Interviewer: The target is an SH3 domain-containing protein from Microbacteriaceae: MRRATLTHTYQSPTGSPLQLRRGDTVHVGSADHPRPGFEFVLTADGHGWVPTRHLTNDRPAAVIRFAYDTTELDATIGDRITVIVDDPHVGQSWCRTPDGREGWLPRDILG

The starting binder is a nanobody, numbered sequentially along its chain: QVQLVESGGGLVQAGGSLRLSCAASGFTGSIIAMAWYRQAPGKEREWVAAIFVEEGVTKYADSVKGRFTISRDNAKNTVYLQMNSLKPEDTAVYYCYVESSGPYWGQGTQVTVSA

Folding the sequences together gives this model.
């Protein structure tokens, strides 16, 4: 774990986060998507962006290979953030705020 | 500029029906999916239904399955929510959601279901 100070304010999407477990079936969209390394999926519990490597290759229905939480943080420039897990393949890090909230932030705004 | 305009809300008795509409305009990129969310007083916003624009694939929250139908006008970026067999528990502000190059939210339309 390491400390970082945000270099930029980040406003997360406000949709409901998904907690996806290994073995969950998701429906993967076929439309062009602008987020490299991710797929947009629909599930029985909602929708979200999931790293492609967390999915089996089957389409349009895929299975979650590794658990994934889609939660993203809101954060303000200058916030002190604890970085817990880095995911360089998709350019995100799982972080914790001083008030105990956890979620993904873009790695390029972590000082 | 991007706009999402919901309509069709109102007051209805339990067992009744309403049809919500959301007109999406001003998008320059592809729309991936459209969805409905709702928020009752004192509760967190919850997902209700979604549709993939290209495939037409739909998904529903368990609480509305079999009663609500999401659909879309192929000729325009308008999504509908047909709500049948309405219950007082369905009372909420209903929000339109669009996923494109990021999330977009409407301002919401009130649905009130009286016993």
């Amino acid at each position: 774990m390491r400390r970082a100070t945000l270099t930029h304010t980040y406003q997360s999407p406000t949709g409901s986060p998904l907690q996806l477990r290994r073995g969950d079936t998701v429906h993967v969209g076929s439309a062009d998507h602008p987020r490299p390394g991710f797929e947009f999926v629909l599930t029985a519990d909602g929708h979200g962006w999931v790293p492609t490597r967390h999915l089996t290759n089957d389409r349009p229905a895929a299975v979650i290979r590794f658990a994934y939480d889609t939660t993203e943080l809101d954060a303000t420039i200058g916030d002190r953030i604890t970085v817990i897990v880095d995911d360089p393949h998709v350019g995100q890090s799982w972080c914790r705020t001083p008030d105990g909230r956890e979620g993904w932030l873009p790695r390029d705004i972590l000082g | 500029q991007v706009q999402l305009v919901e309509s069709g809300g109102g007051l209805v008795q339990a067992g009744g029906s309403l049809r919500l509409s959301c007109a999406a305009s001003g998008f320059t990129g592809s729309i991936i999916a459209m969805a409905w969310y709702r928020q009752a007083p004192g509760k967190e916003r919850e997902w209700v239904a979604a549709i993939f624009v290209e495939e037409g694939v739909t998904k529903y929250a368990d609480s509305v399955k079999g009663r609500f139908t999401i659909s879309r006008d192929n000729a325009k970026n308008t999504v509908y929510l047909q709500m049948n067999s309405l219950k007082p528990e369905d009372t909420a502000v209903y929000y339109c959601y669009v996923e494109s190059s990021g999330p977009y939210w409407g301002q919401g339309t009130q649905v009130t279901v009286s016993a």

How does it sit?

Designer: In CDR2, binder Phe52 lies against target His27, Val28, Gly29, Phe40, Val41 and Leu42. Binder Ile32 and Ala33, in CDR1, also meet target Phe40, while CDR3 reaches target Pro13, His47 and Trp49. Framework Tyr37 hydrogen-bonds to target His47 and the Ser16 backbone. All structures and binding outcomes here are computed predictions, not measurements.

Interviewer: Take the binder changes Glu54→Asn + Glu55→Tyr + Val57→Leu, in CDR2.

Designer: Glu54 grazes target Ser30 and Ala31, Glu55 hydrogen-bonds to Ser30, and Val57 rests on His27. The design ranks far worse. Leu57 keeps its contact, but Tyr55 bonds to the target's Val28 backbone instead and leans on Pro60. Losing the acidic side chain at 55 may contribute.

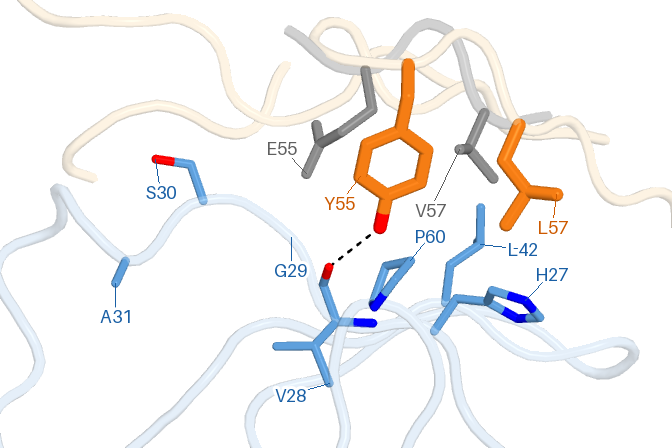
Glu55→Tyr and Val57→Leu near target His27, Val28 and Ser30, with old side chains gray, new ones orange and target residues blue. Each close-up shows one of several predicted models, with close polar atoms joined by dashes; the text goes by what most predictions agree on, which may be fewer bonds.

Interviewer: What about Ile32→Ala + Ile51→Val?

Designer: Ile32 covers target His33, Phe40 and Trp49; Ile51 just brushes Leu42. Predicted binding is reduced. Ala32 only skims target Ala31, and Val51 has no lasting contact. Alanine is probably too short to cover those rings.

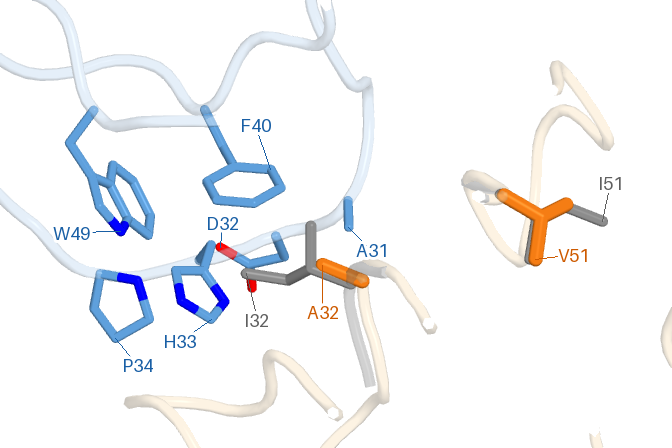
Ile32→Ala and Ile51→Val with target His33, Phe40 and Trp49.

Interviewer: And Ala33→Val + Phe52→Tyr + Tyr97→His?

Designer: Ala33 meets target Phe40, Phe52 occupies the patch around Leu42, and Tyr97 in CDR3 rests on His47. This badly underperforms in silico. No reliable pose emerges, so contacts cannot explain it.

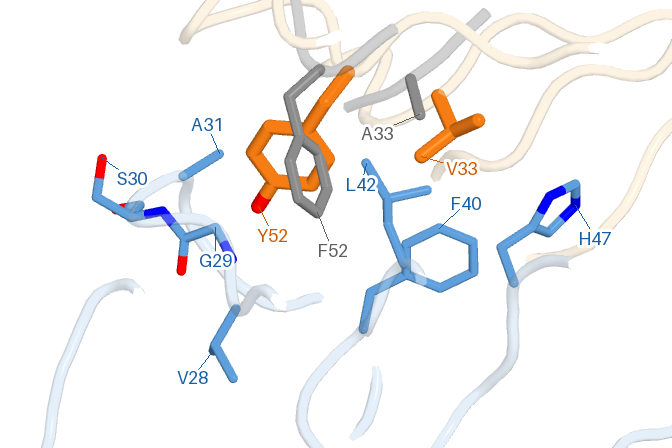
Phe52→Tyr and Ala33→Val beside target Gly29, Phe40 and Leu42.

Interviewer: How does Glu54→Lys + Glu55→Asp + Pro103→Gly fare?

Designer: Both glutamates sit by target Ser30, and Pro103 in CDR3 lies against Pro13. It ranks better and becomes the baseline. Lys54 forms a salt bridge with target Asp32, Asp55 hydrogen-bonds to His27, and Gly103 bonds backbone to backbone with Pro13, which proline cannot do as a donor. Binder Tyr97 also gains target Thr14 and Gly15. Any of these could help.

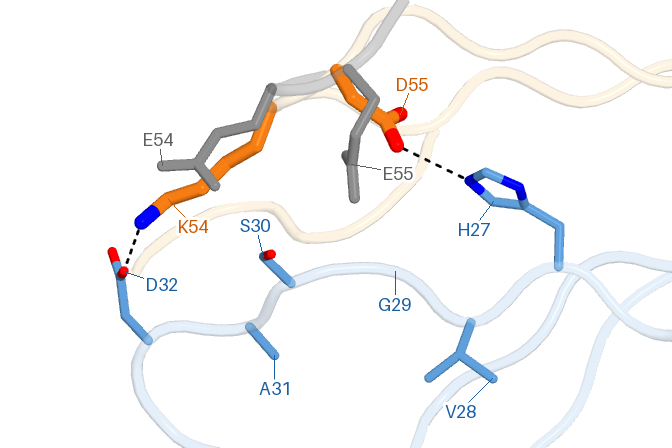
Glu55→Asp and Glu54→Lys with target His27, Ser30 and Asp32.

Interviewer: What happens with Thr58→Ala + Glu99→Gly?

Designer: Thr58 in CDR2 has no stable contact. Glu99 in CDR3 lies on target Phe40 and Trp49, hydrogen-bonding to the latter. Predicted binding is improved, so both carry forward. The new residues hardly touch the target, but binder Ile32 trades Trp49 for target Ser30 and Asp32, and Tyr97 shifts toward Phe40. Perhaps removing a charge from that aromatic surface outweighs the lost bond.

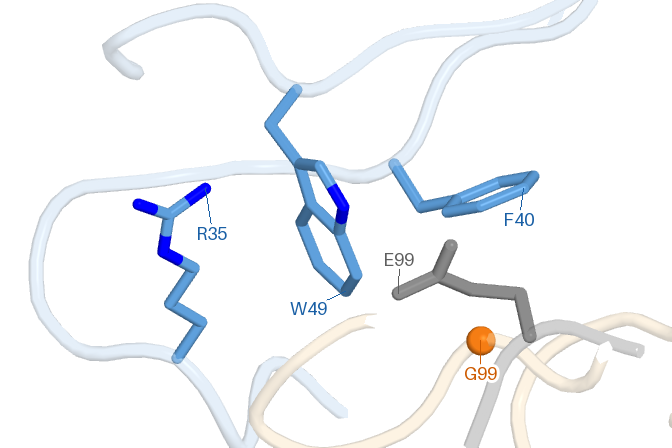
Glu99→Gly beside target Arg35, Phe40 and Trp49.

Interviewer: Consider Ala58→Leu + Tyr97→Leu.

Designer: Ala58 grazes target Leu42. Tyr97 now touches target Phe40 and His47 and hydrogen-bonds to the Pro13 backbone. The design ranks far worse, without a dependable pose. Leucine offers neither ring nor hydroxyl, which may matter at 97.

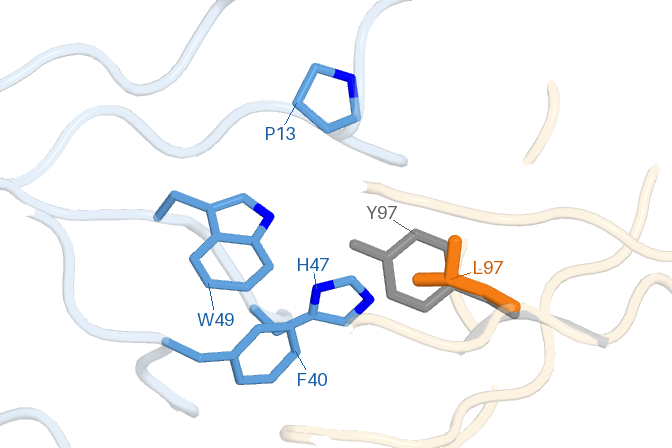
Tyr97→Leu, overlaid on the earlier pose, with target Pro13, Phe40 and His47.

Interviewer: And Gly29→Ser + Ser101→Asn + Gly102→Ser?

Designer: Gly29 in CDR1 makes no regular contact. In CDR3, Ser101 rests on target Pro34, and Gly102 brushes Pro13 and Trp49. This outperforms the baseline in silico and replaces it. Ser29 now skims target Pro34, while the other two keep the same partners. Contacts explain little, though replacing glycines might steady the loops.

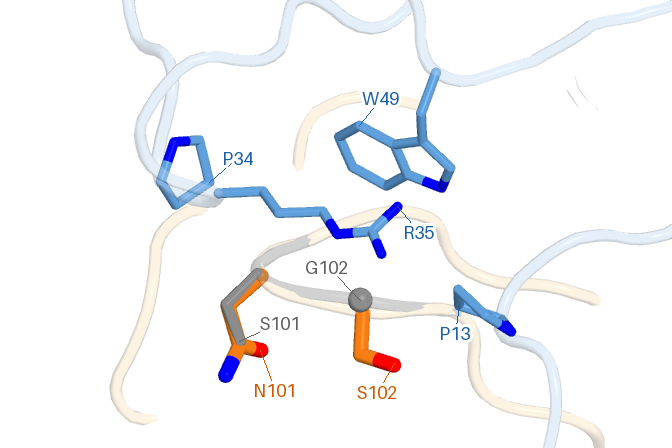
Ser101→Asn and Gly102→Ser near target Pro13, Pro34 and Trp49.

Interviewer: What of Ser30→Arg + Phe52→Ser + Ser102→Pro?

Designer: Binder Ser30 hydrogen-bonds to target Asp32, Phe52 spans its broad patch, and Ser102 lightly meets target Pro13 and Trp49. Predicted binding is greatly reduced. The nanobody docks differently, with Arg30 on target Ala44, Ser52 just reaching Leu42 and Pro102 out of contact. Removing the phenyl ring plausibly removes an anchor.

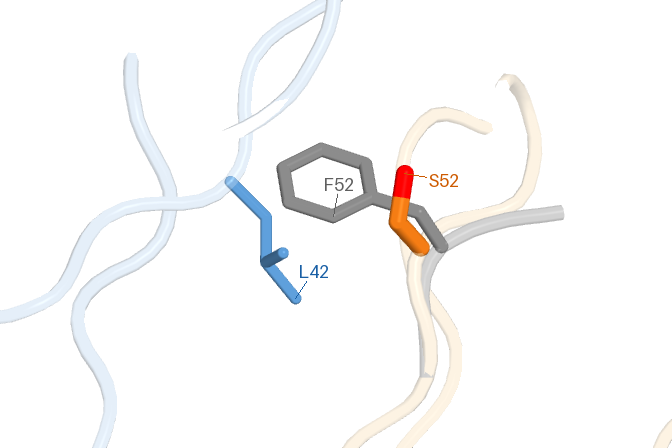
Phe52→Ser by target Leu42, with the old binder overlaid on the new pose.

Interviewer: Then Phe52→Leu + Asp55→Ser + Asn101→Ser?

Designer: Phe52 covers the target's Phe40 and Leu42, Asp55 bonds to His27, and Asn101 rests on Pro34. It ranks far worse. Leu52 ends up on target Ala44, Ser55 makes no stable contact, and Ser101 grazes Pro60. Serine served at 101 earlier, so the CDR2 changes are likelier causes.

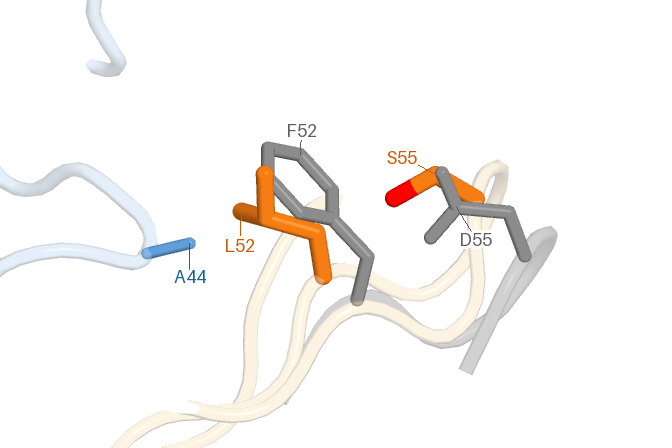
Phe52→Leu and Asp55→Ser with target Ala44, the old binder overlaid on the new pose.

Interviewer: How about Ser30→Pro + Ile32→His + Asn101→Ser?

Designer: Binder Ser30 bonds to target Asp32, Ile32 nestles among target Ser30, Asp32, Pro34 and Phe40, and Asn101 meets Pro34. The design underperforms heavily in silico, and its placement is uncertain. Proline removes the bonding hydroxyl, and polar histidine may substitute poorly for isoleucine.

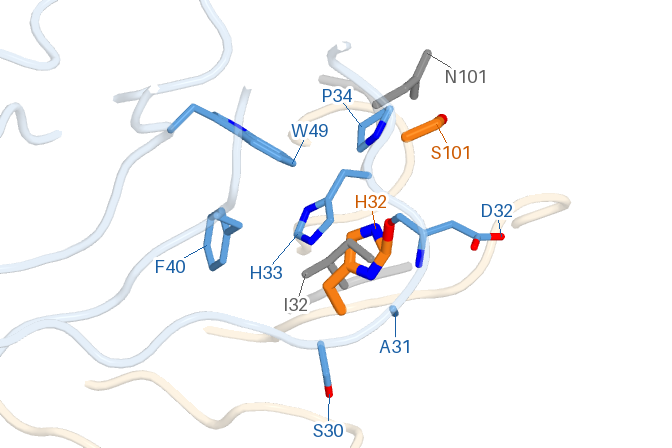
Ile32→His and Asn101→Ser near target Asp32, Pro34 and Phe40.

Interviewer: And Ser29→Leu + Ala35→Asn + Gly103→Val?

Designer: These make only glancing contacts, with target Pro34, His47 and Pro13 respectively. Predicted binding is sharply reduced, and no convincing pose remains. All three grow, so crowding is possible, but contacts cannot confirm it.

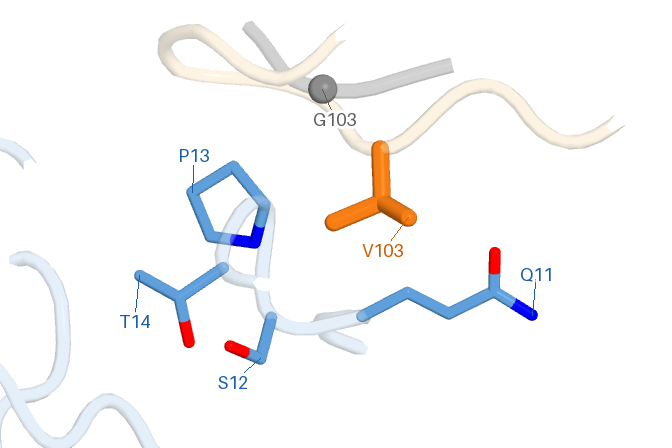
Gly103→Val, overlaid on the earlier pose, beside target Ser12, Pro13 and Thr14.

Interviewer: What does Ala33→Gln + Gly103→Met do?

Designer: Ala33 sits against target Phe40, and Gly103 skims Pro13. It ranks far worse, with no settled pose. As with valine at 33, there may be too little room beside the target's ring.

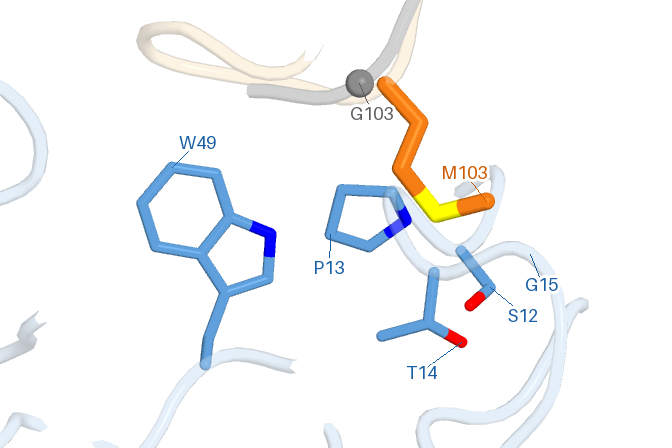
Gly103→Met, overlaid on the earlier pose, near target Pro13, Gly15 and Trp49.

Interviewer: Take Phe52→Trp + Asp55→Lys.

Designer: Both old residues touch target His27 and Gly29, with Phe52 extending to Phe40 and Leu42. Predicted binding is much reduced, and the docking is unresolved. Tryptophan may be too large for this patch, and lysine cannot accept a hydrogen bond as aspartate can.

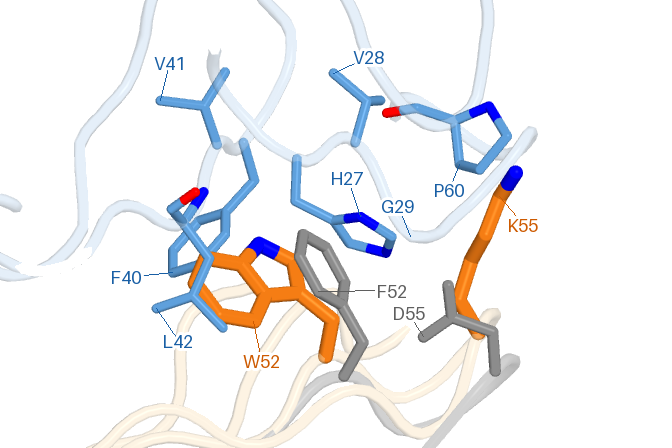
Phe52→Trp and Asp55→Lys, overlaid on the earlier pose, with target His27, Phe40 and Leu42.

Interviewer: And Asp55→Pro + Tyr97→Asp + Ser102→Gly?

Designer: Asp55 bonds to target His27, Tyr97 links Pro13, Phe40 and His47, and Ser102 brushes Pro13 and Trp49. This falls far below the baseline in silico, with no trustworthy pose. Glycine was tolerated at 102 before, which points toward the other two changes.

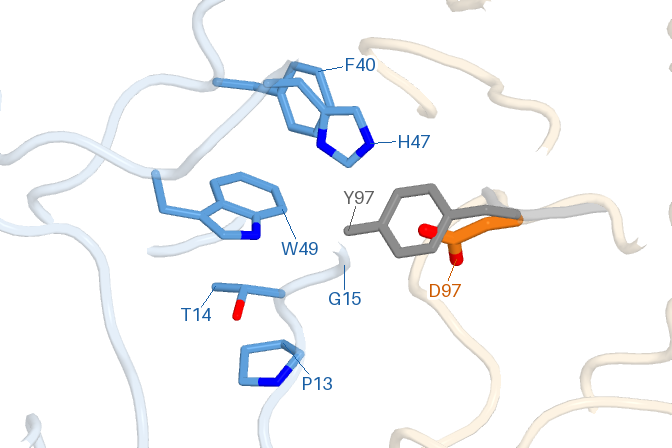
Tyr97→Asp, overlaid on the earlier pose, among target Pro13, Phe40 and His47.

Interviewer: How does Ile32→Gly + Phe52→Leu + Lys54→Tyr compare?

Designer: Ile32 and Phe52 both touch target Phe40. Lys54 no longer has its salt bridge and only grazes target Gly29 and Ser30. The design ranks far worse and finds no clear position. Shrinking two hydrophobic side chains probably leaves Phe40 poorly covered.

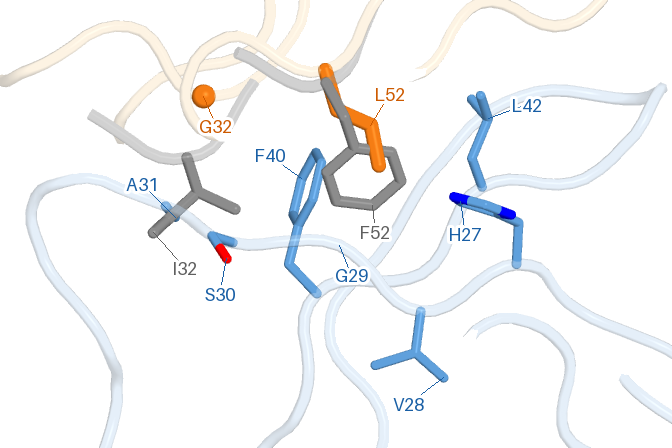
Phe52→Leu and Ile32→Gly near target Ser30, Phe40 and Leu42.

Interviewer: What about Asp55→Pro + Tyr97→Ala?

Designer: Asp55 and Tyr97 hydrogen-bond to target His27 and the Pro13 backbone respectively. Predicted binding is greatly reduced, leaving the pose undetermined. Neither new side chain can hydrogen-bond, and alanine is likely too short to reach the target's rings.

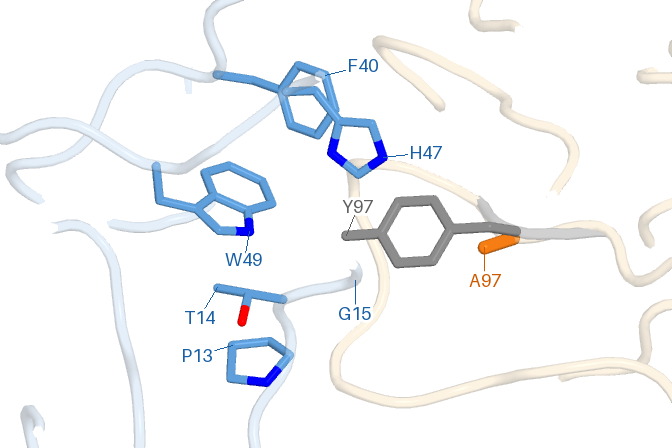
Tyr97→Ala, overlaid on the earlier pose, with target Pro13, Phe40 and His47.

Interviewer: And Ser29→Gln + Asp55→Arg + Asn101→Asp?

Designer: Ser29 and Asn101 border target Pro34, while Asp55 meets His27 and Gly29. It underperforms by a wide margin in silico, lacking a reliable pose. Arginine, like lysine, reverses the charge at 55, which may be the trouble.

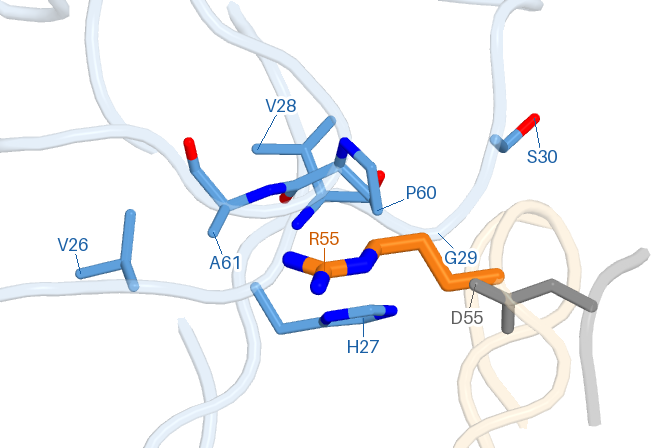
Asp55→Arg, overlaid on the earlier pose, beside target His27, Gly29 and Pro60.

Interviewer: Consider Ala33→Trp + Ala35→Gln.

Designer: Ala33 contacts target Phe40, and Ala35 just reaches His47. The design ranks far worse, with no credible docking. Extra bulk here could prop the two proteins apart.

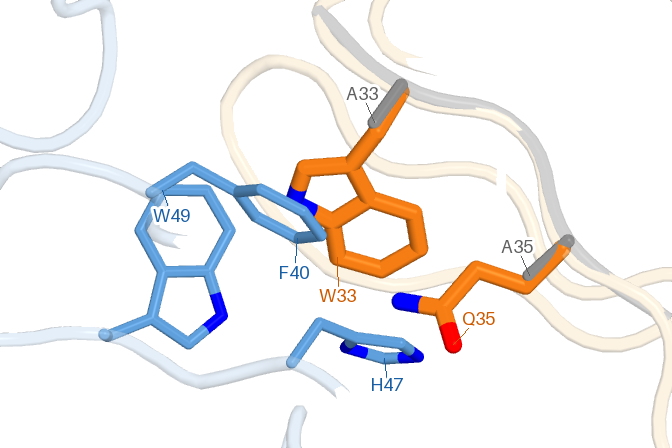
Ala33→Trp and Ala35→Gln, overlaid on the earlier pose, with target Phe40, His47 and Trp49.

Interviewer: And Phe52→Leu + Ser100→Asn?

Designer: Phe52 fills its usual patch, and Ser100 in CDR3 skims target Pro34, Arg35 and Trp49. Predicted binding is strongly reduced. Leu52 keeps target His27, Gly29, Phe40 and Leu42 but misses Val28, Ser30 and Val41, and Asn100 only brushes Trp49. Leucine seems to cover less than the flat ring, though the change at 100 may also contribute.

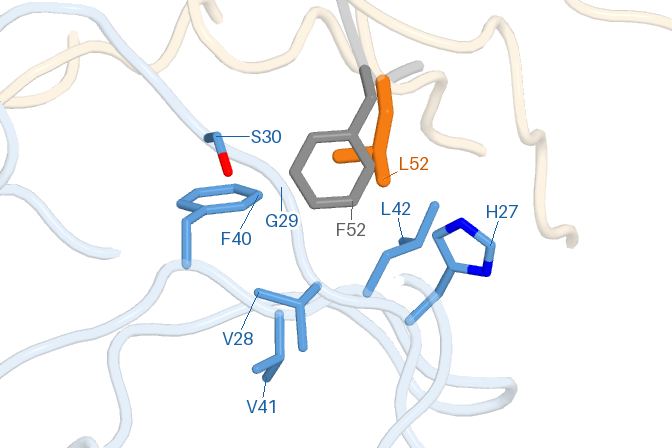
Phe52→Leu amid target His27, Gly29, Phe40 and Leu42.

Interviewer: Which design comes out best overall?

Designer: The one carrying Gly29→Ser + Glu54→Lys + Glu55→Asp + Thr58→Ala + Glu99→Gly + Ser101→Asn + Gly102→Ser + Pro103→Gly. It ranks far better than the start, with a confidently predicted interface: QVQLVESGGGLVQAGGSLRLSCAASGFTSSIIAMAWYRQAPGKEREWVAAIFVKDGVAKYADSVKGRFTISRDNAKNTVYLQMNSLKPEDTAVYYCYVGSNSGYWGQGTQVTVSA

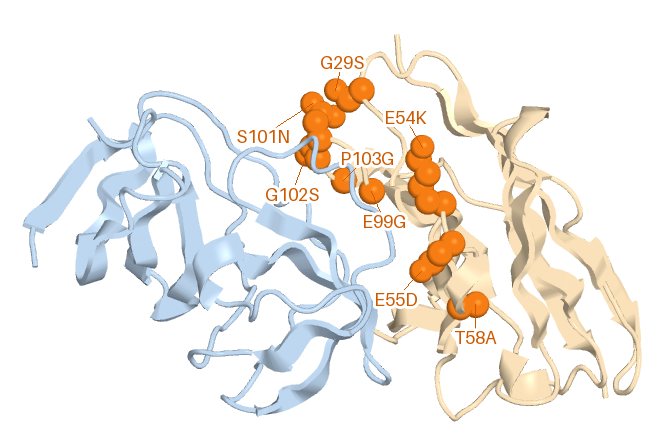
The final complex, target pale blue and binder pale orange, with side chains that differ from the start as orange spheres.

Interviewer: So what does this target want from a binder?

Designer: Changes always came in groups, so each position's role is inferred. The predictions favor surrounding target Phe40 with binder Phe52, Ile32, Tyr97 and a small Ala33, with Tyr97 also bonding to the Pro13 backbone. They favor an acid at binder 55, aspartate by target His27, and keeping binder Ser30 for target Asp32. Small residues suit binder 35, 99 and 103. Binder Tyr37, Trp47, Ala50, Val57, Lys59 and Trp105 complete the interface, though only Val57 was ever varied.

They disfavor replacing Phe52, even with another aromatic, giving up Ile32 or Tyr97, losing the acid at 55, and putting larger side chains at 33, 35 or 103.